The target is a PIN domain-containing protein from Collinsella, possibly just one domain of it. The site is a mostly helical surface with neighbouring loops, and the binder is a nanobody.

Target sequence: MYRLLLDTNVLLDFMVPERPESNAAVEVIRRCANGTDTGCVCAGSLKDAYYVACKYLGEQAARDFVRAFLDALNVIALDEATCRIAASSDEPDFEDAIIRATAENMRANLILTRDERAYERSAVRAITPQRFVDLFC

Starting nanobody: EVQLVESGGGLVQTGGSLRLSCTASGSINSFYLVGWYRQVPGTQYELVAGIIFRVRKKYEDSVKGRFTISRDNAKNTLYLQMNSLKPEDTGMYYCAGEKYGGDYDSWGQGTQVTVSS

Modelled complex:
């Protein structure tokens, strides 16, 4: 059992079957839904996935996906303490800094992302959904 | 526990079609994953087609373009339309569902699909 922090792109990969990583994202989120692993997302990531998905799928479908994610995943609130940590971070991208700070605060085992290099400065290891499936499924 | 009952299997020639039905005793939307599995001889069960989180469809690569999963929420029924059937599609097909945080799956008893040359 692993405590996983999923970034926005993993959620989008789940929503959009045509994306190359979509099948791996499905398996990761399935493991979270059935209790094999504990899956988490930042509230900001959920919001961003919703807005992007509206453009591709329409608002009703995006809203339905958000409801499904709320049933399967733990949503981590973004609070002032996390924002202050992120703002003082050496991470160039502020959104990535928020993900790093959130992963550390929740003591995640892994950050799941399509771009492992985005979190190479993080104390919490980042791997792709496909890599996770290959190693642990 | 929600019960699942399959129907619609049978014998069909290569290139033919079948439509499988799976009726649930409760809400089919109570499953985060509901779908059709088949047992390939000498192997474990594989997901043929599924509906995930009520909205996302997934298909095994070998059936893409030939099989279509759908549901009728009012009837609590899941369907698998199987077109362009091949002998390698022969097997026992099970309707199954997985629940959130689940320590159990619901499985039907299966329906046989046999595709003759």
């Amino acid at each position: 059992m692993y405590r996983l922090l999923l970034d926005t792109n993993v959620l989008l990969d789940f929503m959009v079957p045509e994306r190359p990583e979509s099948n791996a994202a499905v398996e990761v989120i399935r493991r979270c839904a059935n209790g094999t692993d504990t899956g988490c997302v930042c509230a900001g990531s959920l919001k961003d996935a919703y807005y992007v998905a509206c453009k591709y799928l329409g608002e009703q479908a995006a809203r339905d996906f958000v409801r499904a994610f709320l049933d399967a995943l733990n949503v981590i609130a973004l609070d002032e303490a996390t924002c202050r940590i992120a703002a003082s971070s050496d991470e160039p991208d502020f959104e990535d800094a928020i993900i790093r700070a959130t992963a550390e605060n929740m003591r995640a085992n892994l950050i799941l992302t399509r771009d492992e290099r985005a979190y190479e400065r993080s104390a919490v290891r980042a791997i792709t959904p496909q890599r996770f499936v290959d190693l642990f499924c | 526990e929600v019960q699942l009952v399959e129907s619609g299997g049978g014998l069909v020639q290569t290139g033919g079609s079948l439509r499988l039905s799976c009726t649930a005793s409760g809400s089919i939307n109570s499953f985060y994953l509901v779908g059709w599995y088949r047992q390939v001889p000498g192997t474990q069960y594989e997901l043929v087609a599924g509906i995930i989180f009520r909205v996302r469809k997934k298909y095994e690569d070998s059936v893409k373009g030939r099989f279509t999963i759908s549901r009728d929420n009012a009837k609590n029924t899941l369907y698998l339309q199987m077109n362009s059937l091949k002998p390698e599609d022969t097997g026992m097909y099970y309707c199954a569902g997985e629940k959130y945080g689940g320590d159990y799956d619901s499985w039907g008893q299966g329906t046989q699909v046999t595709v003759s040359s």

Numbering runs sequentially along each chain, not by an antibody scheme. All structures and binding effects here are computed, and none is measured. The starting nanobody, our first working design, has no reliably predicted placement on the target.

## Positions 52 and 102

How do I52Y and G102N affect the bound state? They are predicted to stabilise it. The nanobody now takes up a definite position, with Tyr52 in CDR2 against the target's Val26 and Asn102 in CDR3 grazing the target's Asn34. An aromatic ring suits valine's nonpolar surface, though neither replacement is tested alone. Both enter the working design.

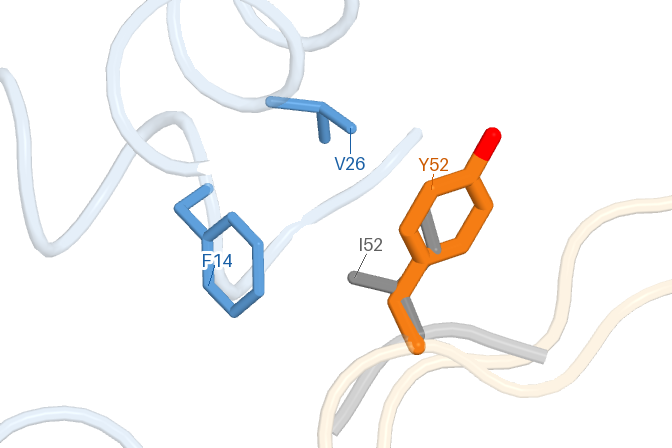
I52Y beside target Phe14 and Val26, with the old side chain gray, the new one orange and target residues blue. Only one of the repeated predictions is pictured each time, with dashes for its possible hydrogen bonds; the text counts only contacts that most of the models share.

## Positions 32 and 53

In the model, do Y32W and F53G tighten or loosen the complex? They tighten it greatly, and both are kept. Previously, Tyr32 in CDR1 touched target Arg30, Ala33 and Asn34, while Phe53 in CDR2 covered target Phe14, Ile29, Ala33, Ala68 and Ala72.

Trp32 now takes over most of that hydrophobic patch, meeting Phe14, Ile29, Arg30, Ala33 and Ala72 and hydrogen bonding to the backbone of Ala68, which Gly53 only brushes. Glycine probably makes room for the larger ring. The binder's Leu33 also reaches target Arg30 and its Tyr52 reaches Phe14, while its Tyr100 leaves Ala33.

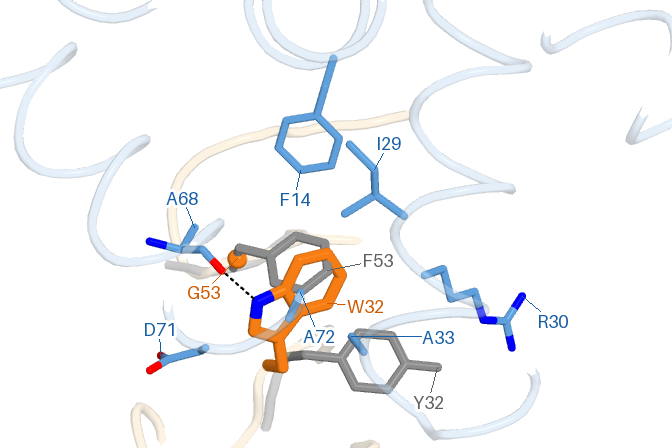
Y32W and F53G with target Phe14, Ile29, Arg30, Ala33, Ala68, Asp71 and Ala72.

## Position 33

Does predicted binding rise after L33E? No, it falls steeply. The binder's Leu33 rested against target Arg30, and with glutamate there the complex cannot be modelled reliably. An opposite charge looks attractive, but arginine also has a nonpolar stem, which leucine probably covers better. Leu33 stays.

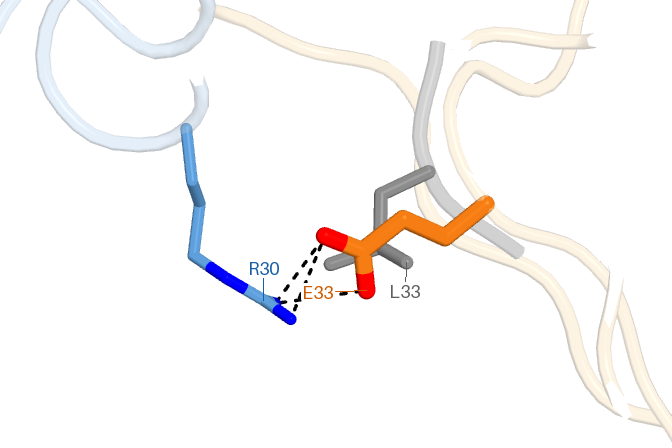
L33E beside target Arg30.

## Position 100

Is Y100R an upgrade over the working design? Yes, a predicted upgrade, and it is carried forward. Tyrosine and arginine both lie against the target's Asp71, but this CDR3 position now offers a positive charge to an acidic neighbour, a plausible reason for the gain.

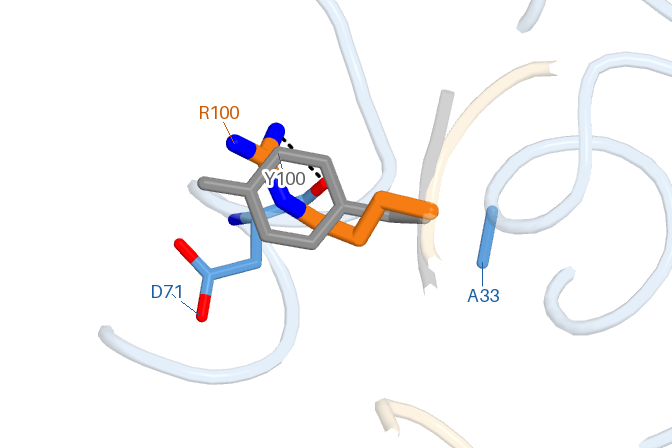
Y100R with target Ala33 and Asp71.

## Positions 32 and 100

What do W32Y and R100F do to the bound state? They strongly destabilise it in the model, leaving no trustworthy placement, and are dropped. Tyrosine may be too small for the patch Trp32 fills, with only glycine at binder position 53, and phenylalanine offers target Asp71 no charge. Either or both could be responsible.

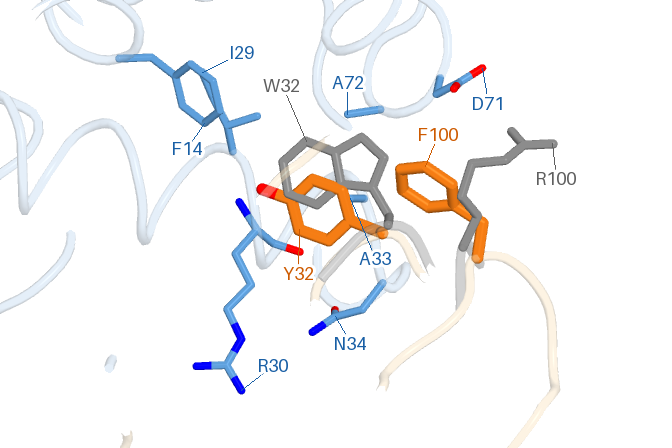
W32Y and R100F laid onto the earlier design's pose, with target Phe14, Ile29, Arg30, Ala33, Asn34, Asp71 and Ala72.

## Positions 53, 55, 58 and 101

Do G53H, V55P, K58L and G101S tighten or loosen the modelled complex? They loosen it severely, and the working design stands. In that design, Val55 touches target Asp64 and Phe65, Lys58 touches target Asn23, and Gly101 makes a backbone hydrogen bond with target Ala33. The variant has no dependable placement. Histidine might crowd the binder's Trp32 and proline might distort CDR2, but the four effects cannot be separated.

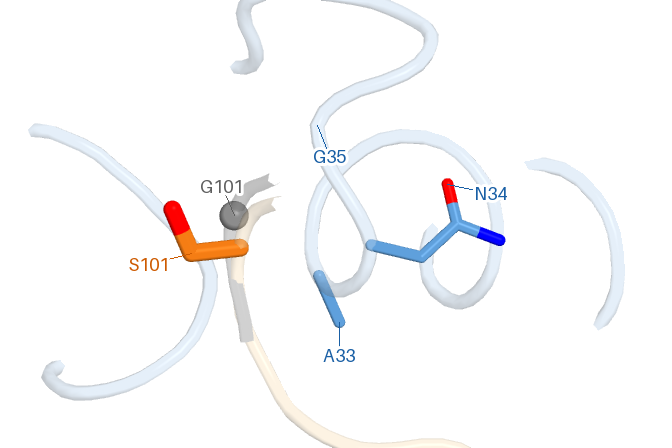
G101S with target Ala33, Asn34 and Gly35.

## Position 56

Does computed binding rise after R56Y? No, it falls sharply. Arg56 in CDR2 lies along target Phe14, Pro17, Val26 and Phe65, and hydrogen bonds to Ser22 and the Phe14 backbone. Tyrosine keeps that packing but makes neither bond, which probably explains much of the loss.

The binder's Tyr52 also leaves target Phe14. Its Trp32 gains contact with Asp71, and its Lys58 trades packing for a hydrogen bond to Asn23, but these do not compensate. Arg56 stays.

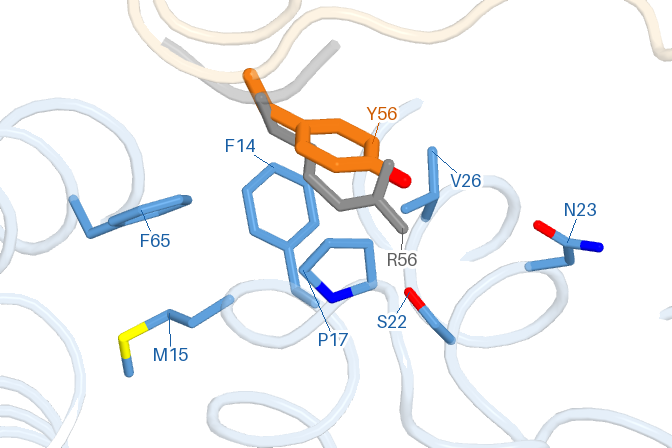
R56Y with target Phe14, Met15, Pro17, Ser22, Asn23, Val26 and Phe65.

## Positions 33 and 101

Is the design with L33P and G101T an upgrade? No, it is a large predicted downgrade and is set aside. The binder's Pro33 still meets target Arg30, but Thr101 merely skims target Ala33, without glycine's backbone hydrogen bond. A branched side chain may prevent that close approach, although proline could also be straining CDR1.

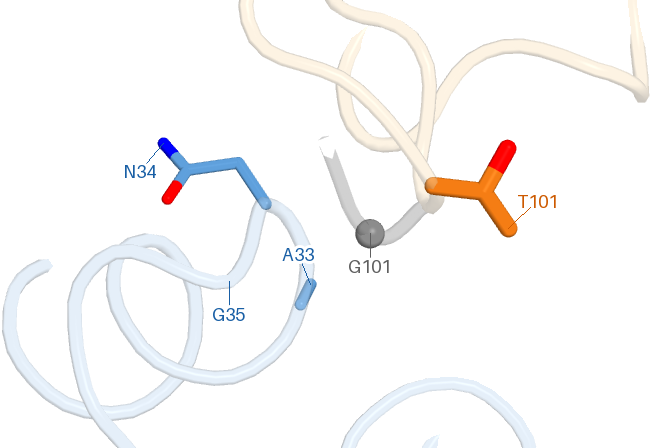
G101T with target Ala33, Asn34 and Gly35.

## Positions 56 and 102

How does the bound state respond to R56I and N102S? It is predicted to be much less stable, with no clear docking arrangement, so neither is kept. Isoleucine cannot supply Arg56's hydrogen bonds to target Phe14 and Ser22, whereas the binder's Asn102 had only a glancing contact with target Asn34. Position 56 is the likelier cause, though it is not isolated here.

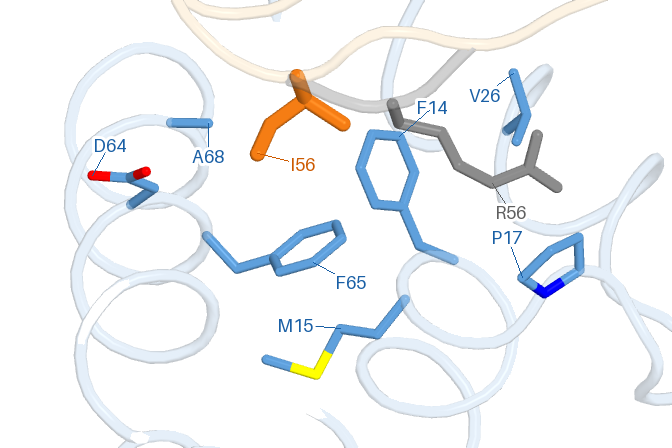
R56I with target Phe14, Met15, Pro17, Val26, Asp64, Phe65 and Ala68.

## Positions 32, 33, 34 and 100

Do W32F, L33D, V34I and R100K tighten or loosen the computed complex? They loosen it drastically, its geometry becomes uncertain, and the set is discarded. Phenylalanine lacks the ring NH that lets Trp32 bond to target Ala68, and aspartate again puts an acid against target Arg30. These are plausible suspects, since the binder's Val34 had no lasting target contact and lysine preserves the charge near target Asp71.

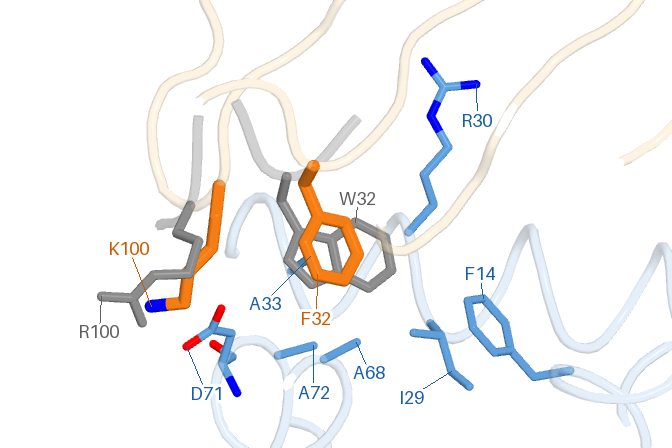
W32F and R100K with target Phe14, Ile29, Arg30, Ala33, Ala68, Asp71 and Ala72.

## Positions 34, 54, 57 and 103

Does predicted binding rise after V34I, R54G, K57L and D103P? Yes, it rises, and all four join the working design. The binder's Pro103 settles against target Asn34, which Asp103 did not reach, and its Asn102 gains a backbone hydrogen bond with that residue. Proline may steady CDR3 in a suitable shape, though the credit cannot be assigned.

The gain comes despite losing the salt bridge from binder Arg54 to target Asp71 and the packing of binder Lys58 against target Asn23. Binder positions 34 and 57 make no consistent target contact before or after.

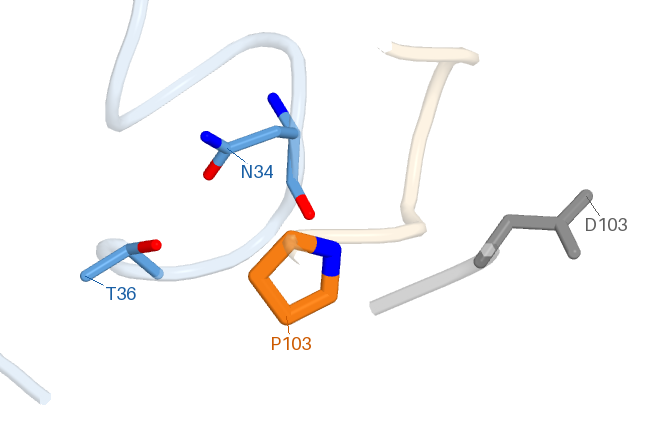
D103P, with the old binder laid onto the new pose, beside target Asn34 and Thr36.

## Position 58

Is K58V an upgrade over the working design? No, the model makes it a sideways move. The binder's Lys58 now only grazes target Asn23, and valine loses even that, suggesting that this contact contributes little. Lys58 is retained.

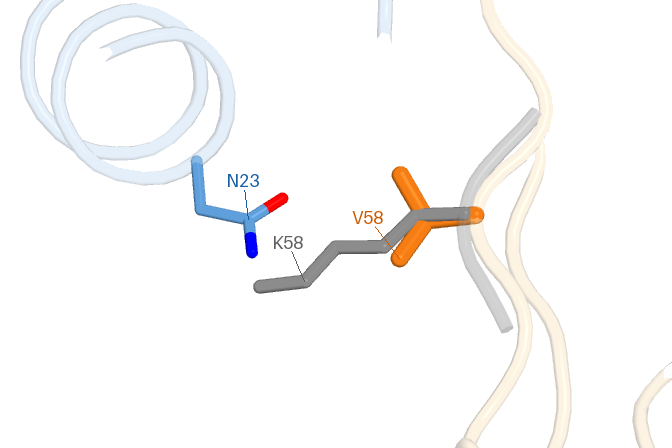
K58V beside target Asn23.

## Position 53

How would you characterise the effect of G53L on the bound state? It is heavily destabilised in the prediction. Where the binder's glycine just brushed target Ala68, leucine meets Phe14, Ala68 and Ala72. But the binder's Trp32 loses Phe14, Ile29 and its hydrogen bond to Ala68. The two side chains appear to compete for one patch, so added contacts displace better ones. Gly53 stays.

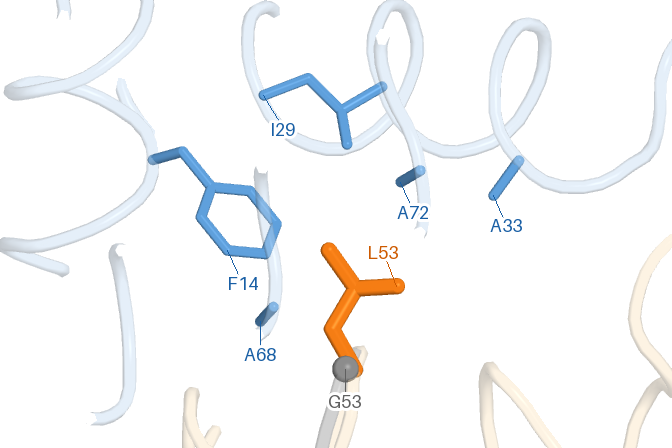
G53L with target Phe14, Ile29, Ala33, Ala68 and Ala72.

## Positions 100 and 101

In the model, do R100Y and G101W tighten or loosen the complex? They loosen it so much that no placement is credible, and both are dropped. In the working design, Arg100 forms a salt bridge with target Asp71 and a hydrogen bond to its backbone, while Gly101 bonds to the backbone of target Ala33. Tyrosine removes the charge, and tryptophan probably crowds that close approach.

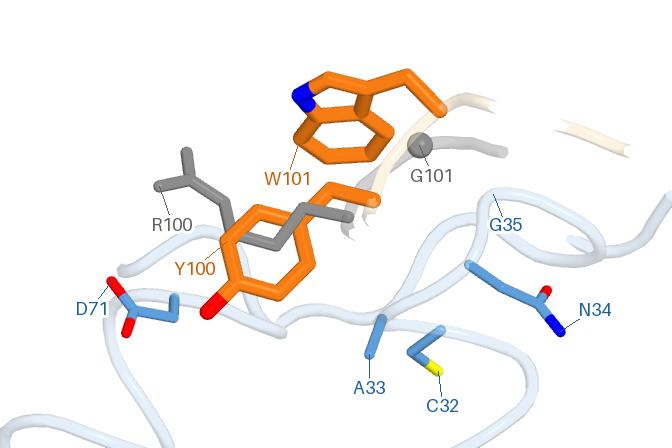
R100Y and G101W laid onto the earlier design's pose, with target Cys32, Ala33, Asn34, Gly35 and Asp71.

## Position 105

Does computed binding rise after D105A? Yes, it rises, and the replacement is kept. Neither residue at this CDR3 position touches the target consistently, so the contacts do not explain the gain.

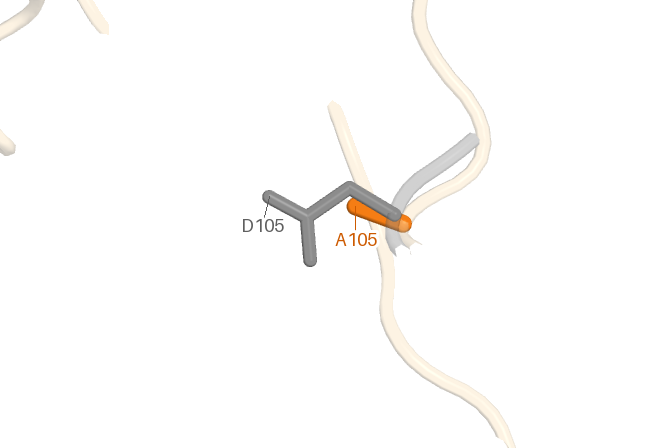
D105A, with no target residue close enough to be drawn.

## Position 100 again

Is R100K an upgrade? No, predicted binding is about level, and the working design keeps Arg100. Lysine still lies against target Asp71 but lacks arginine's hydrogen bond to its backbone. Positive charge may therefore matter more here than that particular bond.

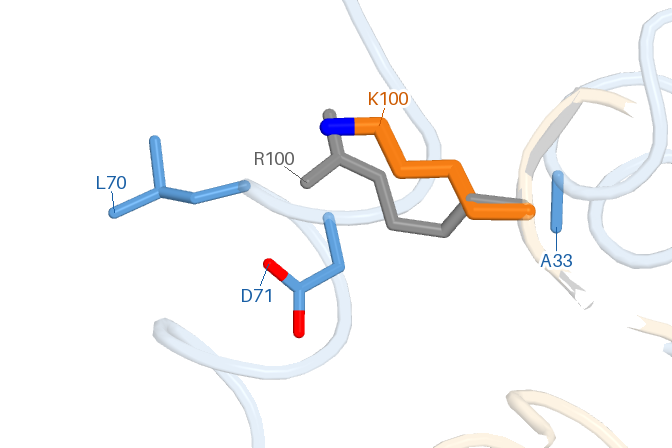
R100K with target Ala33, Leu70 and Asp71.

## What the target wants

The best design carries Y32W, V34I, I52Y, F53G, R54G, K57L, Y100R, G102N, D103P and D105A. It is predicted to bind far better than the start, with a confidently modelled interface.

Final nanobody: EVQLVESGGGLVQTGGSLRLSCTASGSINSFWLIGWYRQVPGTQYELVAGIYGGVRLKYEDSVKGRFTISRDNAKNTLYLQMNSLKPEDTGMYYCAGEKRGNPYASWGQGTQVTVSS

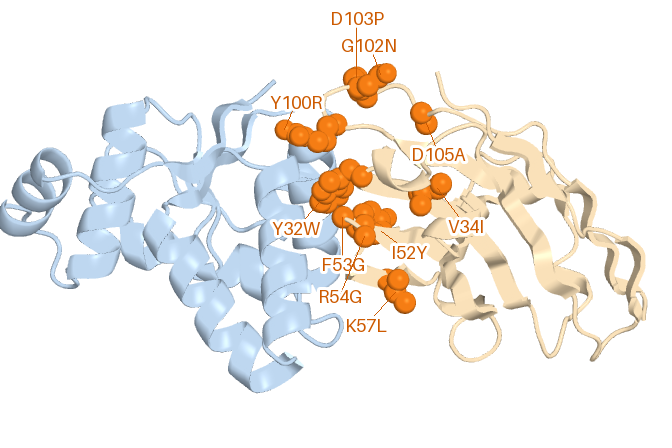
The whole final complex, with the target pale blue, the binder pale orange and side chains that differ from the start as orange spheres.

The predictions favor a large aromatic anchor, Trp32, on the target patch formed by Phe14, Ile29, Ala33 and Ala72, with Gly53 leaving it room. Around it, the binder's Leu33 and Tyr52 cover target Arg30, Tyr52 also meets Phe14 and Val26, and Val55 lies against Asp64 and Phe65. Binder position 56 calls for arginine's combination of long reach and hydrogen bonding, here to target Ser22 and the Phe14 backbone.

In CDR3, the models favor a positive residue at 100 beside target Asp71, backbone bonds from Gly101 and Asn102 to target Ala33 and Asn34, and Pro103 against Asn34. The binder's Glu98, never varied, adds a salt bridge to target Arg30 and a hydrogen bond to Asn34.

The clearest things to avoid, by these predictions, are glutamate at binder position 33, bulk at 53 alongside Trp32, and losing the hydrogen bonds at 56. Smaller rings at 32 and any side chain at 101 also look unfavorable, though those replacements were only tried in combination with others.